# A nanobody against the helical face of a RelE/ParE family toxin

The binder covered a surface formed by two helices and the N-terminal strand of its target, a type II toxin-antitoxin system RelE/ParE family toxin from Verrucomicrobiae. Nonpolar side chains on this surface lay among glutamates and arginines.

Target sequence: MTVEFLDEARWELEEAALWYESREPGLGQRFAREVARVVERIAAHPLLWRERPGGWRRVNCPVFPYQVAYFIRDETIYIAAVAHSHRRPGYWAPRMRP

Starting nanobody: QVQLQESGGGLVMTGGSLRLSCAVSGRTFILEGVAWFRQAPGKEREFVSGMILEDDSTYSADSVKDRFTISRDKTKNTVYLQMNSLKPEDTAVYYCAASLTPDIDKLSKLKSYHYWGQGTQVTVSS

This is the structural model for those sequences.
Amino acid sequence: MTVEFLDEARWELEEAALWYESREPGLGQRFAREVARVVERIAAHPLLWRERPGGWRRVNCPVFPYQVAYFIRDETIYIAAVAHSHRRPGYWAPRMRP
Amino acid sequence: QVQLQESGGGLVMTGGSLRLSCAVSGRTFILEGVAWFRQAPGKEREFVSGMILEDDSTYSADSVKDRFTISRDKTKNTVYLQMNSLKPEDTAVYYCAASLTPDIDKLSKLKSYHYWGQGTQVTVSS
């Protein structure tokens, strides 16, 4: 399956990575790479994580306090959010409308 | 805020060479892959050559792999496409593209790229 980022998810990744980079040189790159590896695992095993009410799934990043939320539609994986773990689960649901 | 700007296009004779440049600016540290695509008049945009930024491994379309080489200069945040032995069928607008999550198996797919430049025209004449 191909992977697409929703615009809001791309924005969240960029903003979080920028914030981490401002804290320490190289930290934003490490964050972005960790998200990329989570997305690679999602692409390899798209049904591994439980589908939640609302039709989305999520994967925790192993080091950074972030989660990657996604859903599958028409054989495409859509990254719906790159969300800090303290944000309300499912806040990305409005993004999933066709 | 990643921005890509291509340059180096132009008119060249069959058998000639060109080097295209893609200046990458903004939050470049989030990128995991870069590639060149091209689009000839009336045709769909097609993959030319790409690079995985983690280890600099490269991949090229079969039609160009013996003639075109992708490379980069990390200090200038610039990606290059060296095009040798140019043919009229290489005439196209060439686009630079960047990816947040390149998958080796999907490196050639348009949907794998999240940022695009405006393109630079390459014209190969007889």

Every structure and outcome here reflects a computed prediction of the interface, and none was measured at the bench. Residues are numbered sequentially along each chain, without an antibody numbering scheme.

In the starting model, the binder's CDR1 lay across both helices, while CDR3 reached from the helices to the strand. From CDR2, E54 formed a salt bridge with target R37. Each mutant was built on and compared with the reference, meaning the best design so far, which was initially the starting nanobody.

## CDR1 and CDR3 across the helices and strand

The mutant E32D/K106S was expected to reduce affinity. In the reference, binder E32 formed a salt bridge with target R33 and lay against A36, while binder K106 touched target M1 and T2 and hydrogen-bonded to the M1 backbone. The mutant could not be placed reliably. Both mutations shortened a side chain, so lost reach was a plausible cause, and neither was kept.

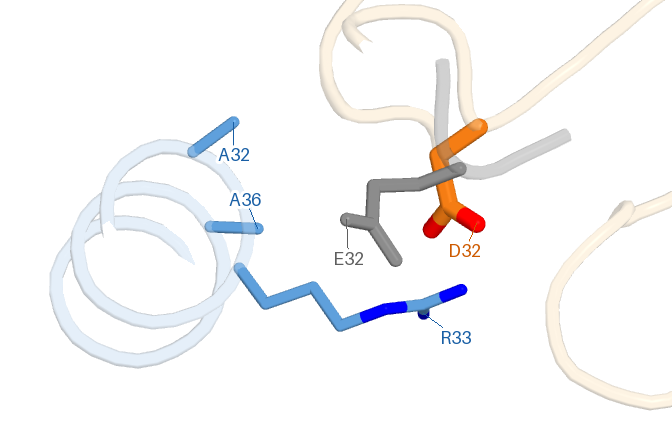
E32D beside target A32, R33 and A36, with the old side chain in gray, the new one in orange and target residues in blue. Throughout, dashed lines are the polar contacts of just the one model drawn; a bond that most other predictions lack is treated as absent in the text.

F29I with L100I scored about level with the reference, which stayed in place. Binder F29 had rested on target A17, E21, G28 and Q29, and isoleucine kept all but A17. In CDR3, I100 retained target F5 and R10 but gave up L13, which binder I30 picked up. Both replacements were still hydrophobic, and the new I30 contact may have offset some of the loss.

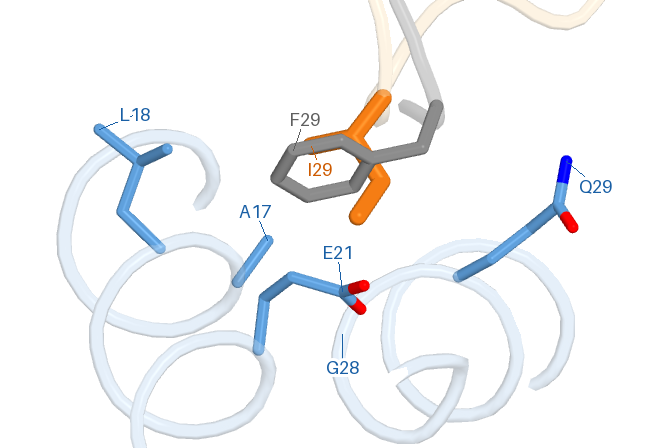
F29I among target A17, L18, E21, G28 and Q29.

Combining R27E and F29Y was predicted to diminish binding. Binder R27 had formed salt bridges with target E14 and E15 and leaned on L18. Glutamate there would probably be repelled by the acidic pair, while tyrosine added a hydroxyl to the ring lying between the helices. No dependable model emerged to show either effect.

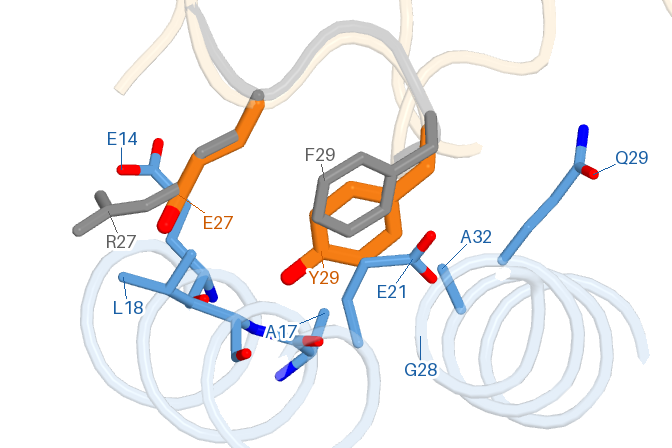
R27E and F29Y, overlaid on the reference pose, near target E14, A17, L18, E21 and Q29.

The F29L/L100F mutant was expected to be a weaker binder. It removed the binder's ring from beside target A17 and G28 and introduced another where binder L100 had fitted against target F5, R10 and L13. Its placement was uncertain, so looser packing at the first site and crowding at the second remained only possibilities.

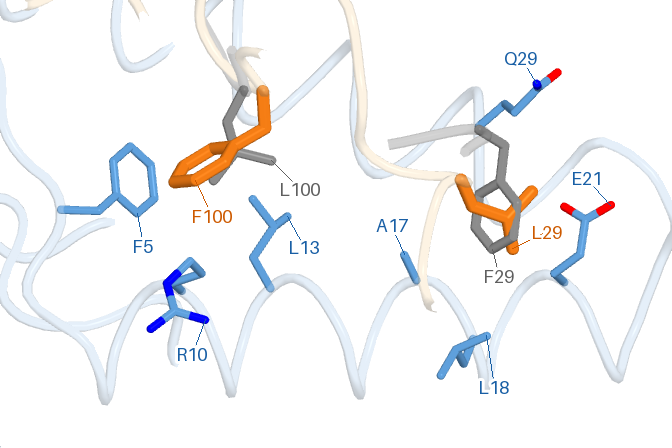
F29L and L100F with target F5, R10, L13, A17, L18, E21 and Q29.

E32D paired with K111Y scored below the reference. Both original residues had made salt bridges, binder E32 with target R33 and binder K111 with target E4. Aspartate kept its charge on a shorter arm, whereas tyrosine carried none, and the complex was not confidently modelled. The two E32D results suggested that length mattered there, although the mutation was never tested alone.

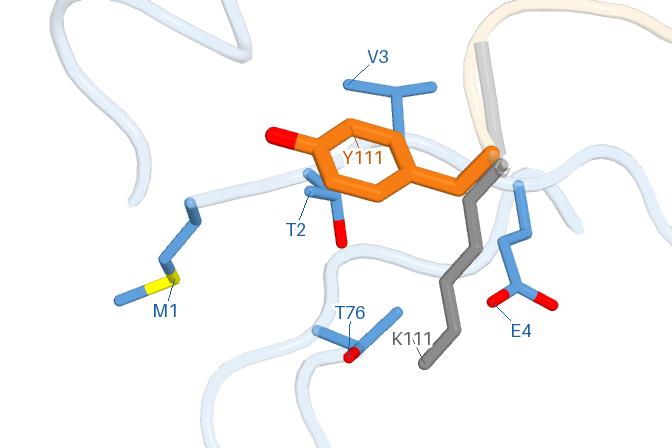
K111Y, overlaid on the reference pose, beside target M1, T2, V3 and E4.

## Around target E14 and the neighbouring helix surface

P102Q together with Y115R was expected to reduce affinity. Binder P102 had only grazed target E40, but binder Y115 had lain against target R10 and E14 and hydrogen-bonded to E14. No reliable binding mode was found. Arginine might have suited the glutamate while being repelled by target R10, and removing proline might have loosened CDR3.

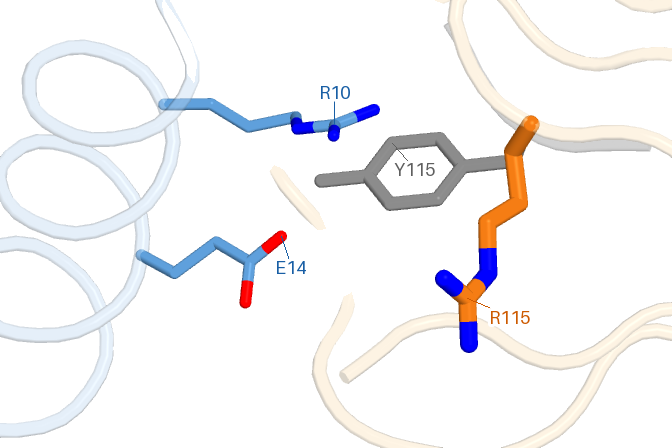
Y115R, overlaid on the reference pose, next to target R10 and E14.

A weaker binder was also predicted for R27Y/Y115T. Tyrosine could not reproduce the salt bridges from binder R27 to target E14 and E15, and threonine was probably too short to place its hydroxyl where that of binder Y115 had been. The mutant thus altered two partners of target E14 at once, and its position on the toxin was unresolved.

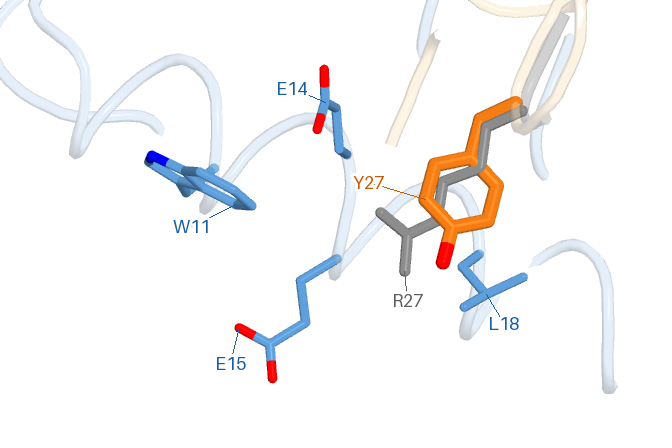
R27Y facing target W11, E14, E15 and L18.

The F29N/Y115H mutant scored below the reference. Asparagine put a small polar amide where the binder's phenyl ring had covered target A17 and G28, which offer no side-chain hydrogen bonds. Histidine retained a ring for the site at target R10 and E14, but had less reach than tyrosine. Without a trustworthy structure, either could have been responsible.

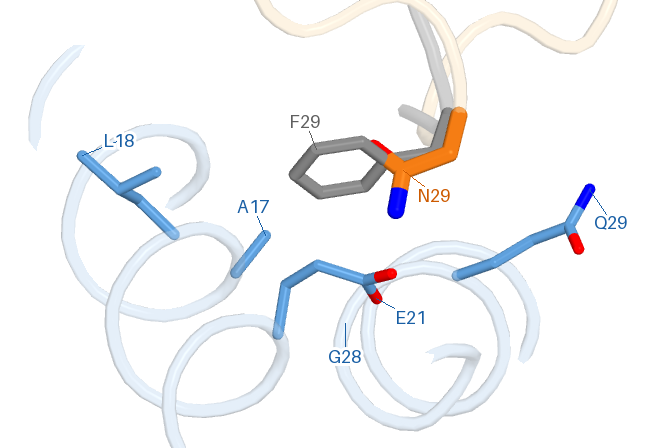
F29N, overlaid on the reference pose, among target A17, L18, E21, G28 and Q29.

F29H plus Y115F was predicted to diminish binding. Both positions stayed aromatic, yet the nanobody could not be docked with confidence. Phenylalanine lacked the hydroxyl that presumably made the hydrogen bond to target E14, and histidine brought polar nitrogens to the patch around target A17. A ring alone was apparently insufficient at one or both sites.

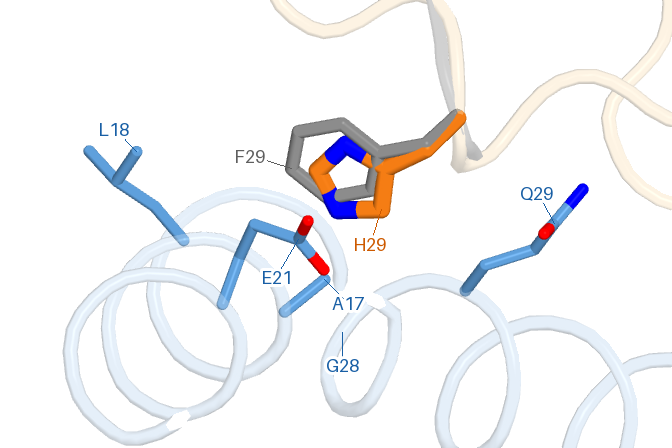
F29H, overlaid on the reference pose, near target A17, L18, E21, G28 and Q29.

With R27L and Y115I, the nanobody was expected to be a weaker binder. These aliphatic side chains could in principle have preserved some packing against target L18 and R10, but neither could make a salt bridge or hydrogen bond to target E14. The geometry was uncertain, although the result fitted the idea that this glutamate needed polar partners.

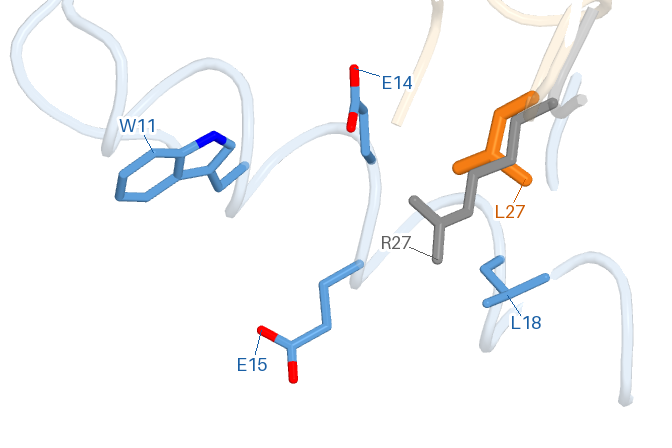
R27L alongside target W11, E14, E15 and L18.

P102I combined with Y115R scored below the reference. The binder again gave up the tyrosine at target R10 and E14 and the proline near target E40, and no settled complex resulted. Y115R had now fared poorly with both a polar and a nonpolar replacement for P102. That cast suspicion on the arginine, but both mutants had also lost the proline.

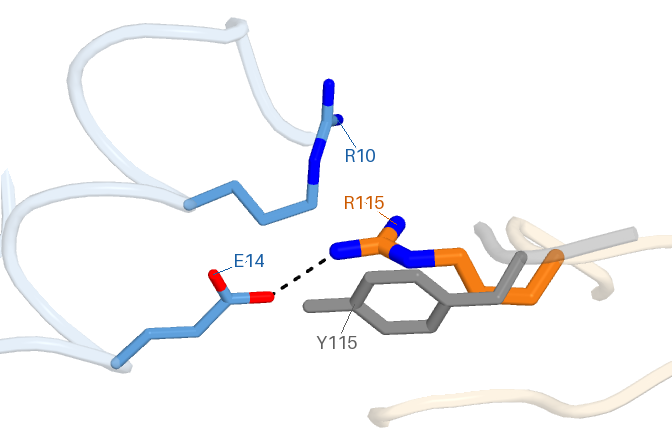
Y115R beside target R10 and E14.

## CDR3 along the target's N-terminal strand

K106Y with K111S was expected to reduce affinity. These binder lysines had held the start of the target chain, K106 through the backbone of target M1 and K111 through a salt bridge to target E4. Removing both may have left that edge poorly attached, though the model was too uncertain to show it. The starting nanobody remained the reference.

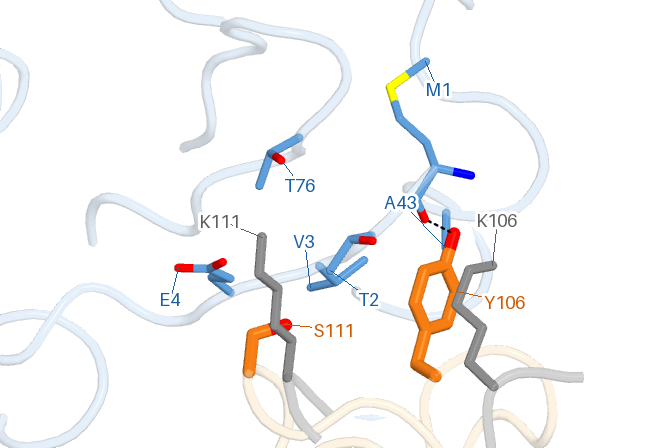
K106Y and K111S near target M1, T2, V3, E4 and A43.

K111S with H114I was predicted to boost binding greatly, and this mutant became the reference. Binder S111 lost the salt bridge to target E4 and only brushed V3 and A43. Binder H114 had touched target F5 and made a backbone hydrogen bond with R10. Isoleucine kept both contacts and also packed against R10, plausibly because it suited the phenyl ring and the nonpolar stem of the arginine.

The whole binder shifted as well. Its V2 gained a backbone hydrogen bond with target E14, and its F29 traded target Q29 for L18. Binder E32 gained a hydrogen bond to target Q29 and left A36, while binder I30 moved off target E14. Since K111S had also appeared in a lower-scoring mutant, H114I was the likelier contributor, but neither was isolated. Both were carried forward.

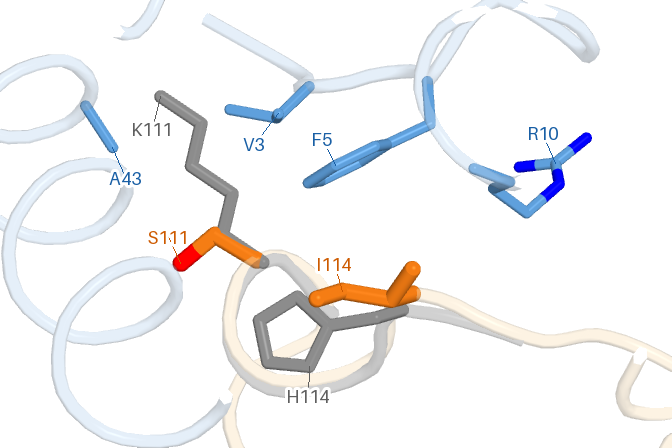
K111S and H114I with target V3, F5, R10 and A43, the previous binder overlaid on the new pose.

## CDR1 against the two helices

R27N with S112T was expected to enhance affinity, and both mutations entered the reference. After the shift, binder R27 had lain against target W11 and E14, still bridging to E14 and E15. Asparagine instead hydrogen-bonded to target E14 and rested on L18. Binder residue 112 made no consistent contact as either serine or threonine.

Elsewhere, binder Q1 gained packing against target R10, binder I30 returned to target E14, and binder K106 lost its packing against target E40. The salt bridges at binder position 27 therefore seemed dispensable in this pose. A compact polar residue may have satisfied target E14 while letting its neighbours settle closer, though an indirect effect of S112T could not be excluded.

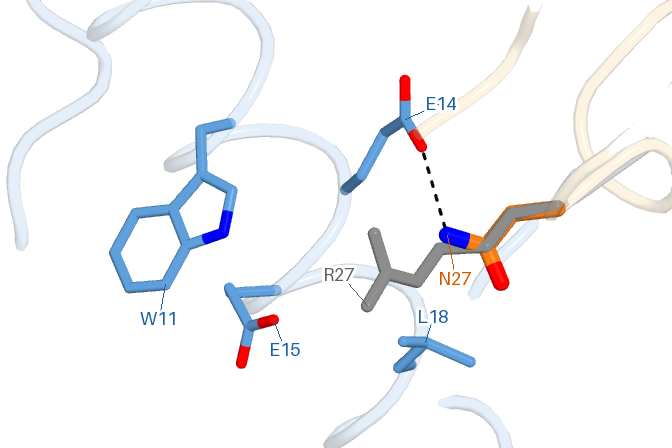
R27N facing target W11, E14, E15 and L18.

The F29I/L31K mutant scored far below the new reference and was dropped. Binder F29 had covered target A17, L18, E21 and G28, whereas binder L31 had scarcely reached target Q29. The mutant had no reliable placement, so contacts could not explain the size of the fall. F29I had been tolerated alongside L100I, which suggested that either the lysine was costly or the shifted pose depended more on the ring.

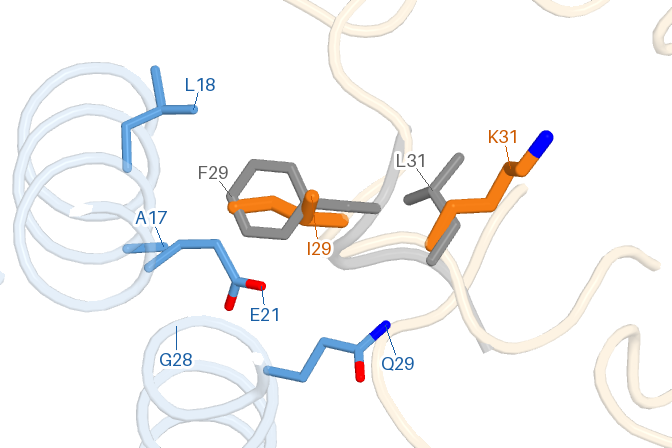
F29I and L31K near target A17, L18, E21, G28 and Q29.

F29L with S111Y was expected to be a much weaker binder, and the reference was unchanged. Leucine lost the ring's contacts with target A17, L18, E21 and G28 and merely skimmed Q29, while binder I30 moved onto target L18 and E21. Binder N27 lost its hydrogen bond to target E14, and binder Q1 no longer packed against target R10 and E14.

In CDR3, Y111 gained packing on target V3 and E40, and binder I114 reached target L13, but these additions did not compensate. The smaller leucine may have unseated CDR1, or the bulky tyrosine may have tilted the binder from the other side.

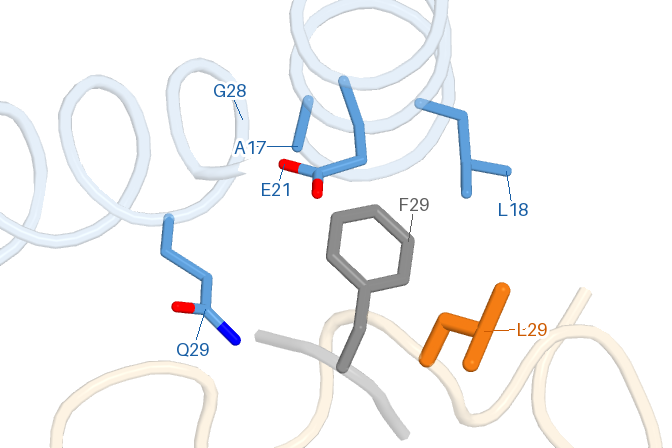
F29L among target A17, L18, E21, G28 and Q29.

## The interface as a whole

The best design carried R27N, K111S, S112T and H114I. It scored far above the starting nanobody, and its interface was predicted with confidence.

Final nanobody: QVQLQESGGGLVMTGGSLRLSCAVSGNTFILEGVAWFRQAPGKEREFVSGMILEDDSTYSADSVKDRFTISRDKTKNTVYLQMNSLKPEDTAVYYCAASLTPDIDKLSKLSTYIYWGQGTQVTVSS

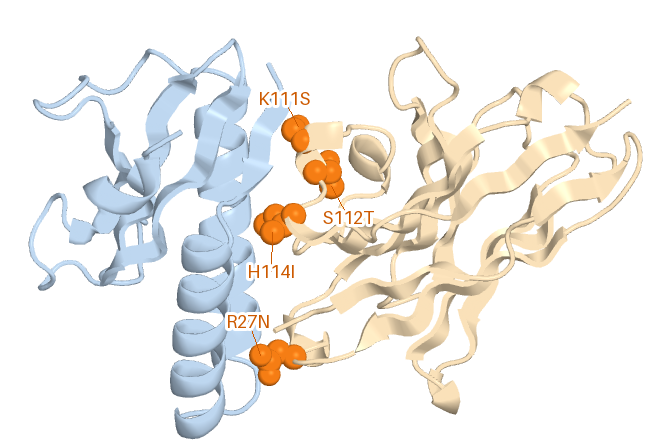
The final complex, with the target in pale blue, the binder in pale orange and the side chains that differ from the start as orange spheres.

The predictions favored a binder that surrounded target E14 with hydrogen-bonding partners, here N27, Y115 and the backbone of V2. Position 27 did not need a positive charge in the final pose, but mutants with glutamate, leucine or tyrosine there scored lower, as did every mutant that replaced Y115.

They also favored hydrophobic side chains over the target's nonpolar patches: binder F29 on target A17, L18 and G28, binder I30 on target A32, binder L100 on target L13, A32 and A36, and binder I114 on target F5. Along the second helix, complementary charges paired binder E32 with target R33, binder D103 with target R37 and binder K106 with target E40, although D103 and K106 each also lay near a like charge. A small serine sufficed at binder position 111 alongside I114.

The binder changes to avoid, by these predictions, were polar residues or leucine at position 29, a shorter acid at 32, and loss of the tyrosine at 115. All mutations came in pairs, so each of these single-position preferences remained an inference.